Reshaping a nanobody against an Arthrobacter Hpt domain

A phenylalanine projects from a helix near the C-terminus of the target, an Hpt domain-containing protein from an unclassified Arthrobacter. Around it lies a strip of leucines and small residues, with arginines at the edges. A 121-residue nanobody was varied against this site. All structures and binding effects described here were computed, and none was measured.

Target sequence: MMHRGGQPRLIALGTLLDLSEQMGARTCRQYIGNYLSMWDGRFTRLVQAVEHQDFDAAMDVVLSIKISSHMAGAERLSALASQAQDLVAAYDLAGLRNMVQTIDRCGTETMSFLSASLDVEVSR

Starting nanobody: QVQLVESGGGLVQPGGSLRLSCAASGIILSDYIVGWYRQAPGKQRELVARSIVPTLLTYADSVKGRFTISRDNDKSTVYLQMNSLKPEDTAVYYCNIIGFDSYSDTLIESWGQGTQVTVSS

The predicted pose of the binder on its target:
């Protein structure tokens, strides 16, 4: 599946297939479950870093979101994190504040889709 | 235009088998999560089986070991093999697909019209 053209897909099913084939269905579900359980913490860290104008903390968490989302097949969230990475590097606080809202919506949609579709128990 | 057409329902005795088919047109099936749901009279629609990808499957506890979801992406068809049928499996069965259109940034969900399965004692 190509990610070129319009907007990246919310979830790349090919990535989930590859992950499941490499590690097995049970381990894949566990990996995604951990990914889901960490989202609230990651998003909270991002909001706090931006509110406190802590660009080092913002970079750390944006990279964490970018890499973990890419591995989970969450292509759109990963692409937004990549854009946020550029904004952090440019010290663009106004851009980051707008991006946080977009990441919130995309992240919520991503986690809801993965949780419902994969029937994965989150962190309990 | 996405269209889902179920077939294979009918009347069967307890212990019998049926195979449901769902022909999907207007999509590339490999880009979609596929599933079967059912709704008995007076009950909420419930998940029966889901195939996120061919190697990542989910089943309701009540059907594990008896039902098997599968798909043939090349023929754009989703299947549900139902064995050891019980009266409580009586319901309308619906095919479902969920996918993402990257150009419109839109989640596409579609349902078939349903096919009746009746398991009579």
């Amino acid at each position: 599946m190509m990610h070129r053209g319009g907007q990246p897909r919310l979830i790349a099913l090919g990535t989930l297939l590859d992950l499941s084939e490499q590690m097995g269905a049970r381990t894949c579900r566990q990996y995604i479950g951990n990914y889901l359980s960490m989202w609230d913490g990651r998003f909270t860290r991002l909001v706090q870093a931006v509110e406190h104008q802590d660009f080092d903390a913002a970079m750390d968490v944006v990279l964490s979101i970018k890499i973990s989302s890419h591995m989970a097949g969450a292509e759109r969230l990963s692409a937004l994190a990549s854009q946020a990475q550029d904004l952090v590097a440019a010290y663009d606080l106004a851009g980051l504040r707008n991006m946080v809202q977009t990441i919130d919506r995309c992240g919520t949609e991503t986690m809801s889709f993965l949780s419902a579709s994969l029937d994965v128990e989150v962190s309990r | 235009q996405v269209q889902l057409v179920e077939s294979g329902g009918g009347l069967v005795q307890p212990g019998g088998s049926l195979r449901l088919s769902c022909a999907a047109s207007g999509i590339i099936l490999s880009d979609y999560i596929v599933g079967w749901y059912r709704q008995a009279p007076g009950k909420q629609r419930e998940l029966v089986a889901r195939s996120i990808v061919p190697t990542l499957l989910t089943y309701a506890d009540s059907v594990k070991g008896r039902f098997t979801i599968s798909r043939d992406n090349d023929k754009s068809t989703v299947y549900l093999q139902m064995n050891s049928l019980k009266p409580e499996d009586t319901a309308v069965y619906y095919c479902n697909i969920i996918g993402f259109d990257s150009y419109s940034d839109t989640l596409i969900e579609s349902w078939g019209q349903g096919t009746q399965v009746t398991v009579s004692s």

Residues are numbered sequentially along each chain, not by an antibody scheme. In the starting model, the nanobody's I33, I98 and L107 surrounded that phenylalanine, F113. The CDR2 loop lay across the target's L13, L17 and L118, while CDR3 reached its R9, L10 and R76. Every replacement below was made in the nanobody, on the best design so far.

Swapped into the starting design, T58I+S102E boosted predicted binding. In CDR2, T58 had hydrogen-bonded to the target's R29, whereas I58 rested against its L118. In CDR3, S102 had only grazed the target's R9. The longer E102 lay along H3 and R9, hydrogen-bonded with R4 and the backbone of L10, and formed a salt bridge with R76. The nanobody's F100 also gained contact with the target's E109 and F113. A carboxylate suits this arginine-rich corner, as isoleucine suits a leucine neighbor, though their contributions could not be separated. Both were kept.

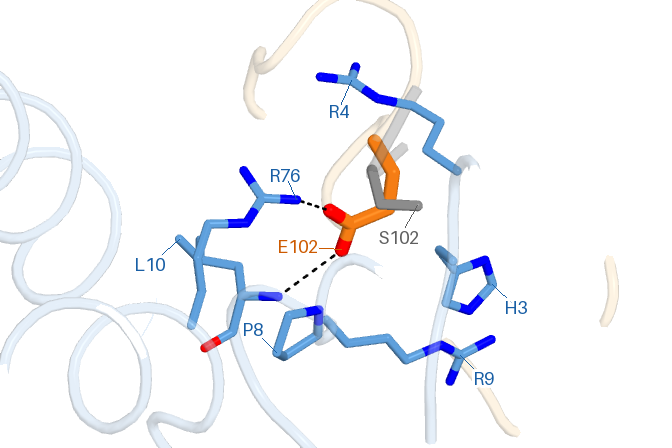
S102E near the target's H3, R4, R9, L10 and R76, with the old binder laid onto the new pose; the old side chain is gray, the new one orange and the target's residues blue. These views use one predicted model apiece and draw its polar contacts as dashes; only those that persist from model to model count as bonds in the text.

With F100Y+L107R in CDR3, the best design so far was outperformed in the prediction. Y100 touched the same target residues as F100 had: L10, E109 and F113. L107 had sat against the target's S112 and F113, but R107 only brushed F113 and A116, and the nanobody's I33 lost contact with S117. These contacts did not explain the gain. Both replacements were carried forward.

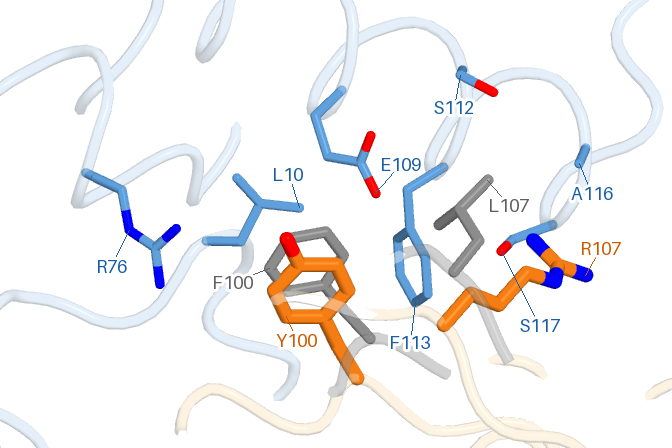
F100Y+L107R among the target's L10, R76, E109, S112, F113 and A116.

When E102Y was put into the nanobody, predicted affinity fell. The glutamate's contacts with the target's H3, R9, L10 and R76 disappeared, and the tyrosine found no lasting partner. A new hydrogen bond from the nanobody's Y100 to the target's E109 evidently did not compensate. This lone replacement suggested that the position needed a group able to pair with arginine and accept a backbone hydrogen bond. E102 stayed.

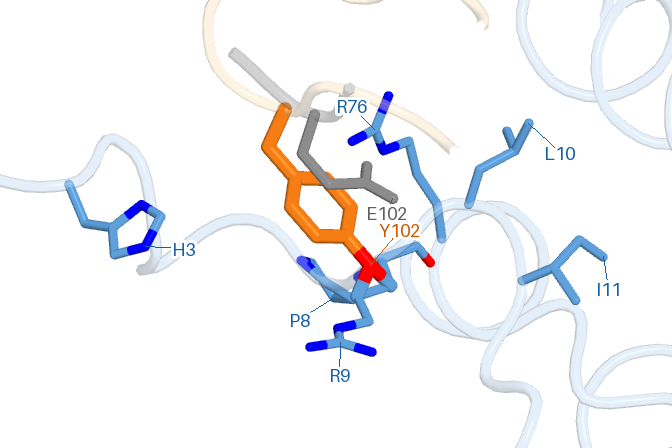
E102Y beside the target's H3, R9, L10 and R76.

The modelled interaction of the L57F+Y100F variant was far weaker than that of the best design so far. L57, in CDR2, had made no persistent contact, while Y100 had touched the target's L10, E109 and F113. The variant could not be placed reliably on the target, so its contacts were unknown. Phenylalanine at 100 had been accommodated in earlier designs, which cautions against blaming the missing hydroxyl alone. The pair was dropped.

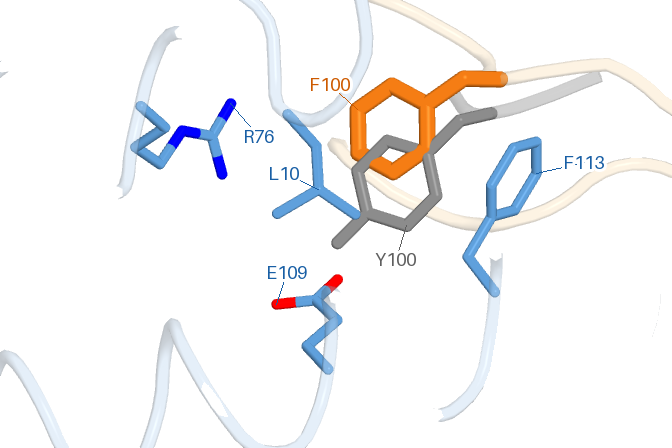
Y100F with the target's L10, R76, E109 and F113.

Swapped into the best design so far, V53E severely impaired predicted binding. This CDR2 valine had nestled against the target's L13 and L17, and with glutamate there the model found no dependable arrangement. Burying a charge among leucines costs hydration and offers no counter-charge, which probably explains the loss. V53 was retained.

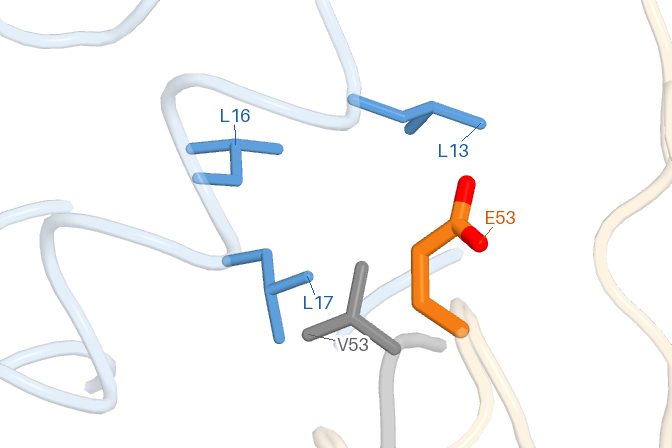
V53E facing the target's L13, L16 and L17.

With L57Y+R107L, the best design so far was roughly matched as a predicted binder. Unlike the leucine before it, Y57 touched the target's A25, and its backbone hydrogen-bonded to R29. L107 settled against F113, which the arginine had only skimmed. The nanobody's framework residues Y37 and L47 reached the target's D119 and its I33 moved from L13 to S117, but D31 lost a salt bridge to R9 and R50 lost a hydrogen bond to S117. Gains and losses seemed to cancel, and the variant was not adopted. It did show that an aromatic ring could fit at 57.

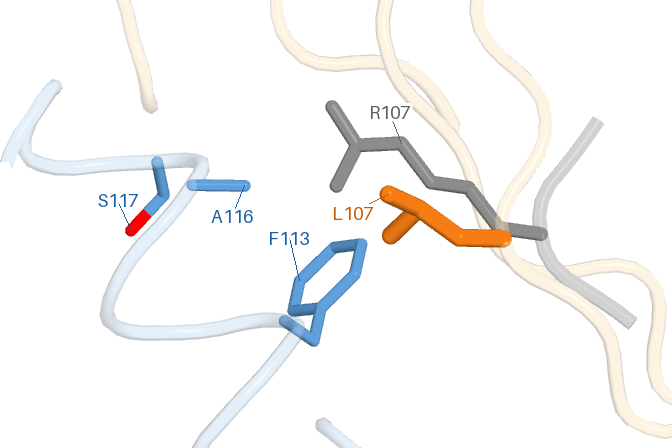
R107L next to the target's F113, A116 and S117.

When I52L+Y100I went into the nanobody, computed affinity dropped sharply. In CDR2, L52 kept the isoleucine's contact with the target's L118 and added S117. I100 still touched L10 and F113 but no longer reached E109, and the nanobody's E102 lost its bonds to L10 and R76. The ring at 100 may have helped position that glutamate, although the change at 52 could also have contributed. Neither was kept.

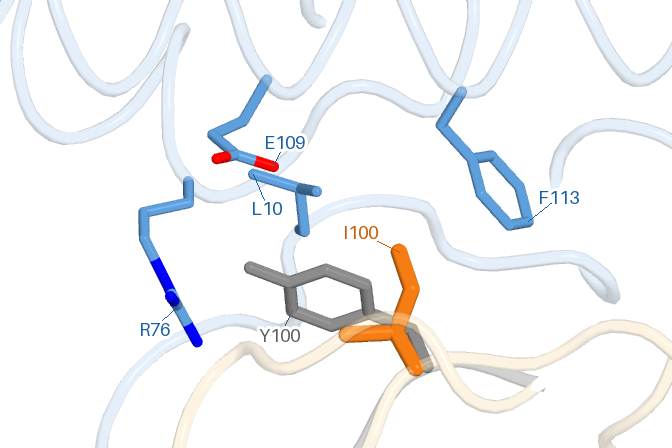
Y100I amid the target's L10, R76, E109 and F113.

The interaction predicted for I52L+E102R lost much of its strength against the best design so far. I52 had leaned on the target's L118 and E102 had paired with its R76, but the variant gave no trustworthy pose for comparison. Arginine at 102 would be expected to repel the target's R9 and R76. However, both variants containing I52L fared badly, so charge reversal could not take all the blame. This pair was discarded too.

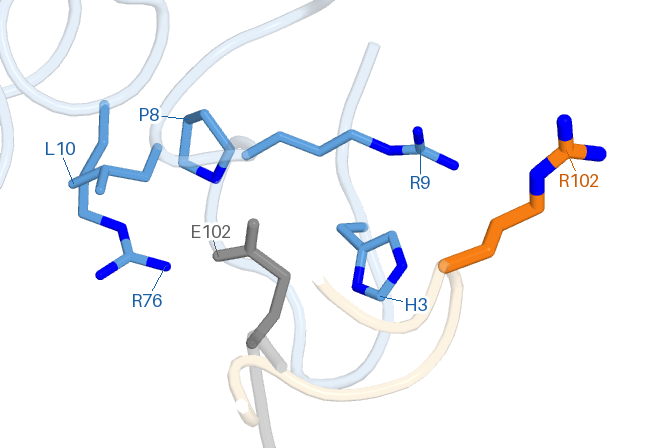
E102R near the target's H3, R9, L10 and R76, with the variant laid onto the earlier design's pose.

Introduced together, Y32I+Y103W greatly impaired modelled binding. Position 32, in CDR1, grazed the target's L13 before and after, and W103, in CDR3, lay against its R4 as the tyrosine had. The losses came elsewhere: the nanobody's T55 gave up its backbone hydrogen bond to the target's S20, and Y100 left F113. One or both tyrosines may have supported the shape of the loops. Both stayed.

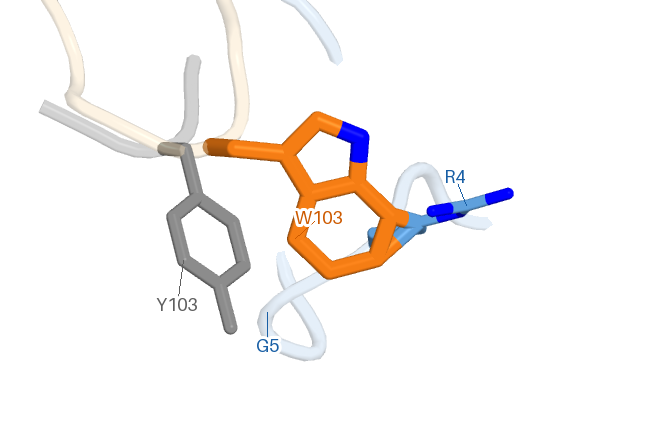
Y103W alongside the target's R4 and G5.

With Y32T+Y103F, the best design so far remained much the better predicted binder. T32 still only brushed the target's L13, and F103 loosened the contact with its R4. The nanobody's Y100 gained a hydrogen bond to the target's R76 but again left F113, while E102 lost its bonds to L10 and R76. This also pointed to an indirect role for the tyrosines, without revealing which mattered. The replacements were set aside.

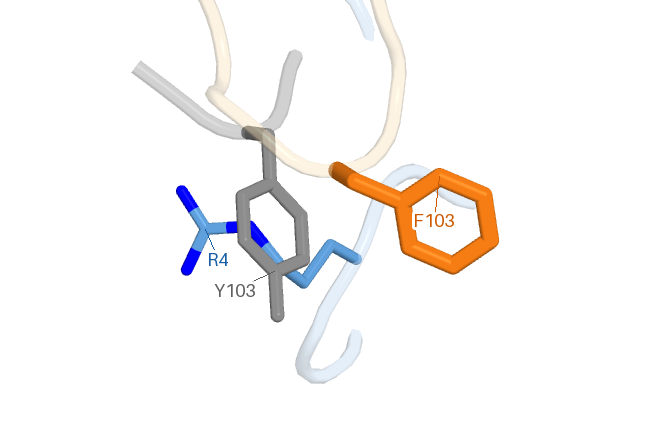
Y103F by the target's R4, with the old binder laid onto the new pose.

When S30N+L57G was put into the nanobody, predicted affinity fell steeply. Position 30, in CDR1, stayed in marginal contact with the target's L13, and neither residue at 57 held on to the target. The nanobody's I33 even regained S117, so the contacts offered no explanation. Glycine might have made CDR2 too flexible, but that was not tested alone. The variant was not kept.

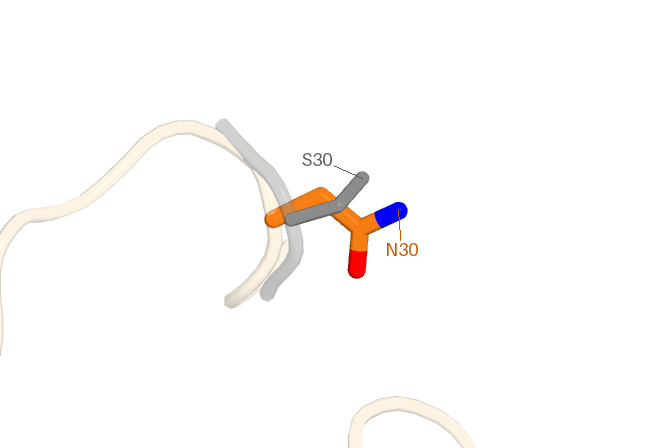
S30N, with no target residue close enough to be drawn.

The interaction of the I98F variant gained predicted strength over the best design so far. This CDR3 isoleucine had touched only the target's F113, whereas phenylalanine also covered A116 and S117. Those small side chains probably left room for a broad ring to lie against the helix. Elsewhere, the nanobody's I33 and L47 reached the target's S117 and D119, respectively, and R107 formed a salt bridge with E109, while D31 lost its bridge to R9. F98 was carried forward.

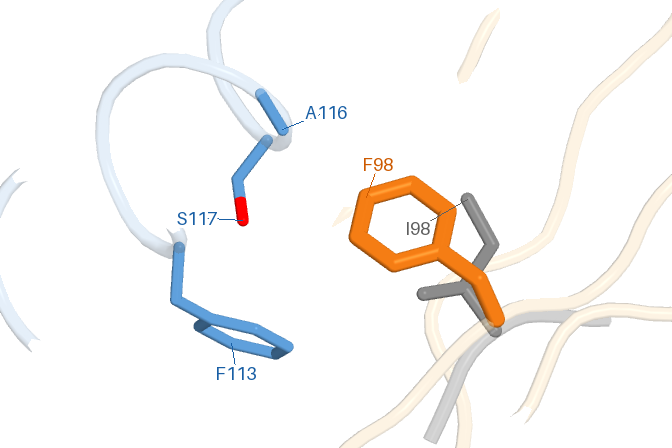
I98F against the target's F113, A116 and S117.

Swapped into the best design so far, S104R+I108T boosted computed binding. Neither CDR3 position made sustained contact with the target, before or after. The nanobody's D31 recovered its salt bridge with the target's R9, and R107 lost the one with E109. Any benefit was presumably indirect, perhaps through loop shape, and could not be assigned to either replacement. Both were kept.

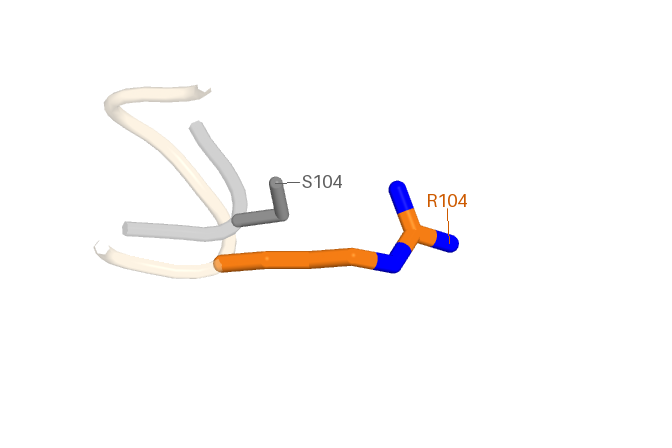
S104R, with no target residue near enough to be shown.

With E102F+T106E, the best design so far stayed ahead in predicted binding. F102 still lay against the target's H3 and R9, but could neither hydrogen-bond to L10 nor pair with R76. Position 106, also in CDR3, remained unengaged, and the nanobody's Y100 gained a hydrogen bond to the target's E109. The resemblance to E102Y suggested that losing the carboxylate was the main cost. The pair was not adopted.

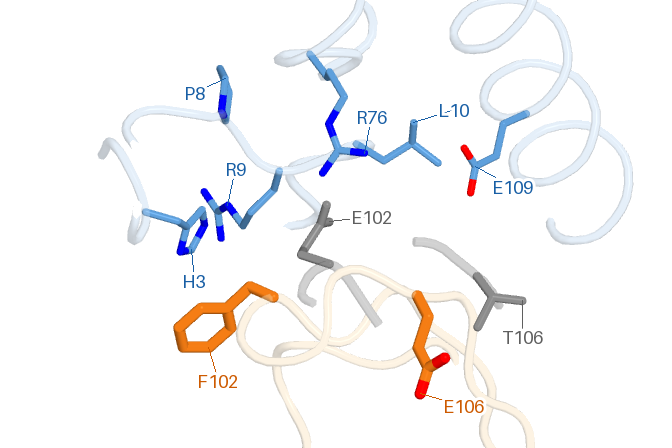
E102F+T106E with the target's H3, R9, L10, R76 and E109.

When R50A went into the nanobody, predicted affinity fell a long way. This CDR2 arginine had hydrogen-bonded to the backbone of the target's A116 and S117. Alanine made no lasting contact, and the nearby I52 lost its hold on the target's L118. The long hydrogen-bond donor therefore appeared to anchor the loop at the end of that helix, and R50 was retained.

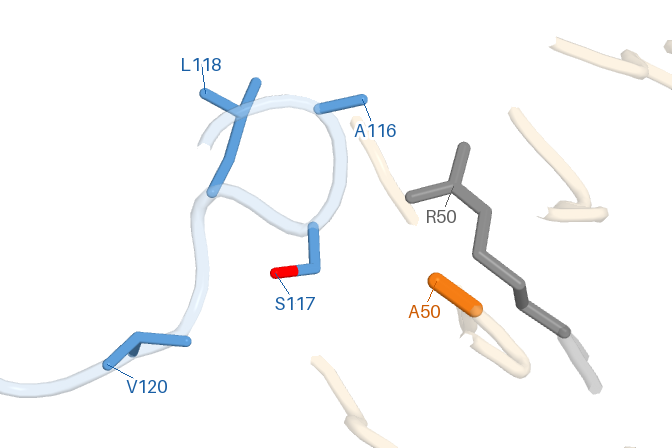
R50A opposite the target's A116, S117 and L118.

The best design overall carried T58I, I98F, F100Y, E102 in place of S102, S104R, L107R and I108T. It was predicted to bind far better than the starting nanobody, with a confidently modelled interface.

Final nanobody: QVQLVESGGGLVQPGGSLRLSCAASGIILSDYIVGWYRQAPGKQRELVARSIVPTLLIYADSVKGRFTISRDNDKSTVYLQMNSLKPEDTAVYYCNIFGYDEYRDTRTESWGQGTQVTVSS

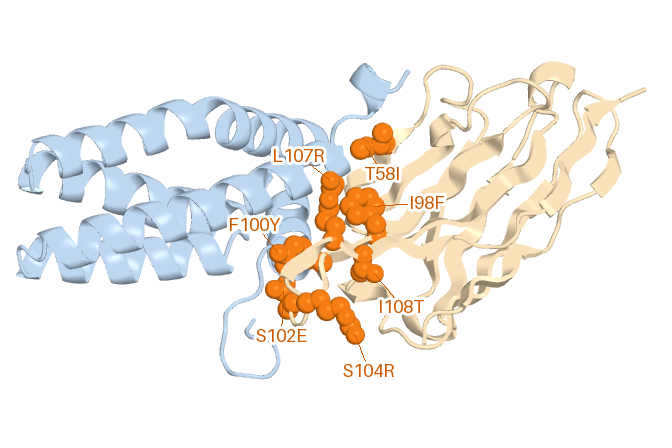
The whole final complex, with the target pale blue, the binder pale orange and the side chains that differ from the start as orange spheres.

The predictions favored a nonpolar center with polar anchors around it. Single replacements gave the clearest guidance: a phenylalanine at nanobody position 98 to cover the target's F113, A116 and S117; a nonpolar residue at 53 against L13, L16 and L17; arginine at 50 for the backbone of A116 and S117; and glutamate at 102 for R76 and the backbone of L10. Evidence was less direct for tyrosine at 100, between the target's L10 and F113, and for isoleucines at 52 and 58 beside L118. The final model also used the nanobody's I33 against F113, T55 to hydrogen-bond with S20, and D31 and D105 to pair with R9 and R76.

The predictions argued against an acid at 53, truncating R50, and an aromatic or positive residue at 102. They also advised caution with leucine at 52, glycine at 57 and replacing the tyrosines at 32 and 103, although those changes were only tried in pairs.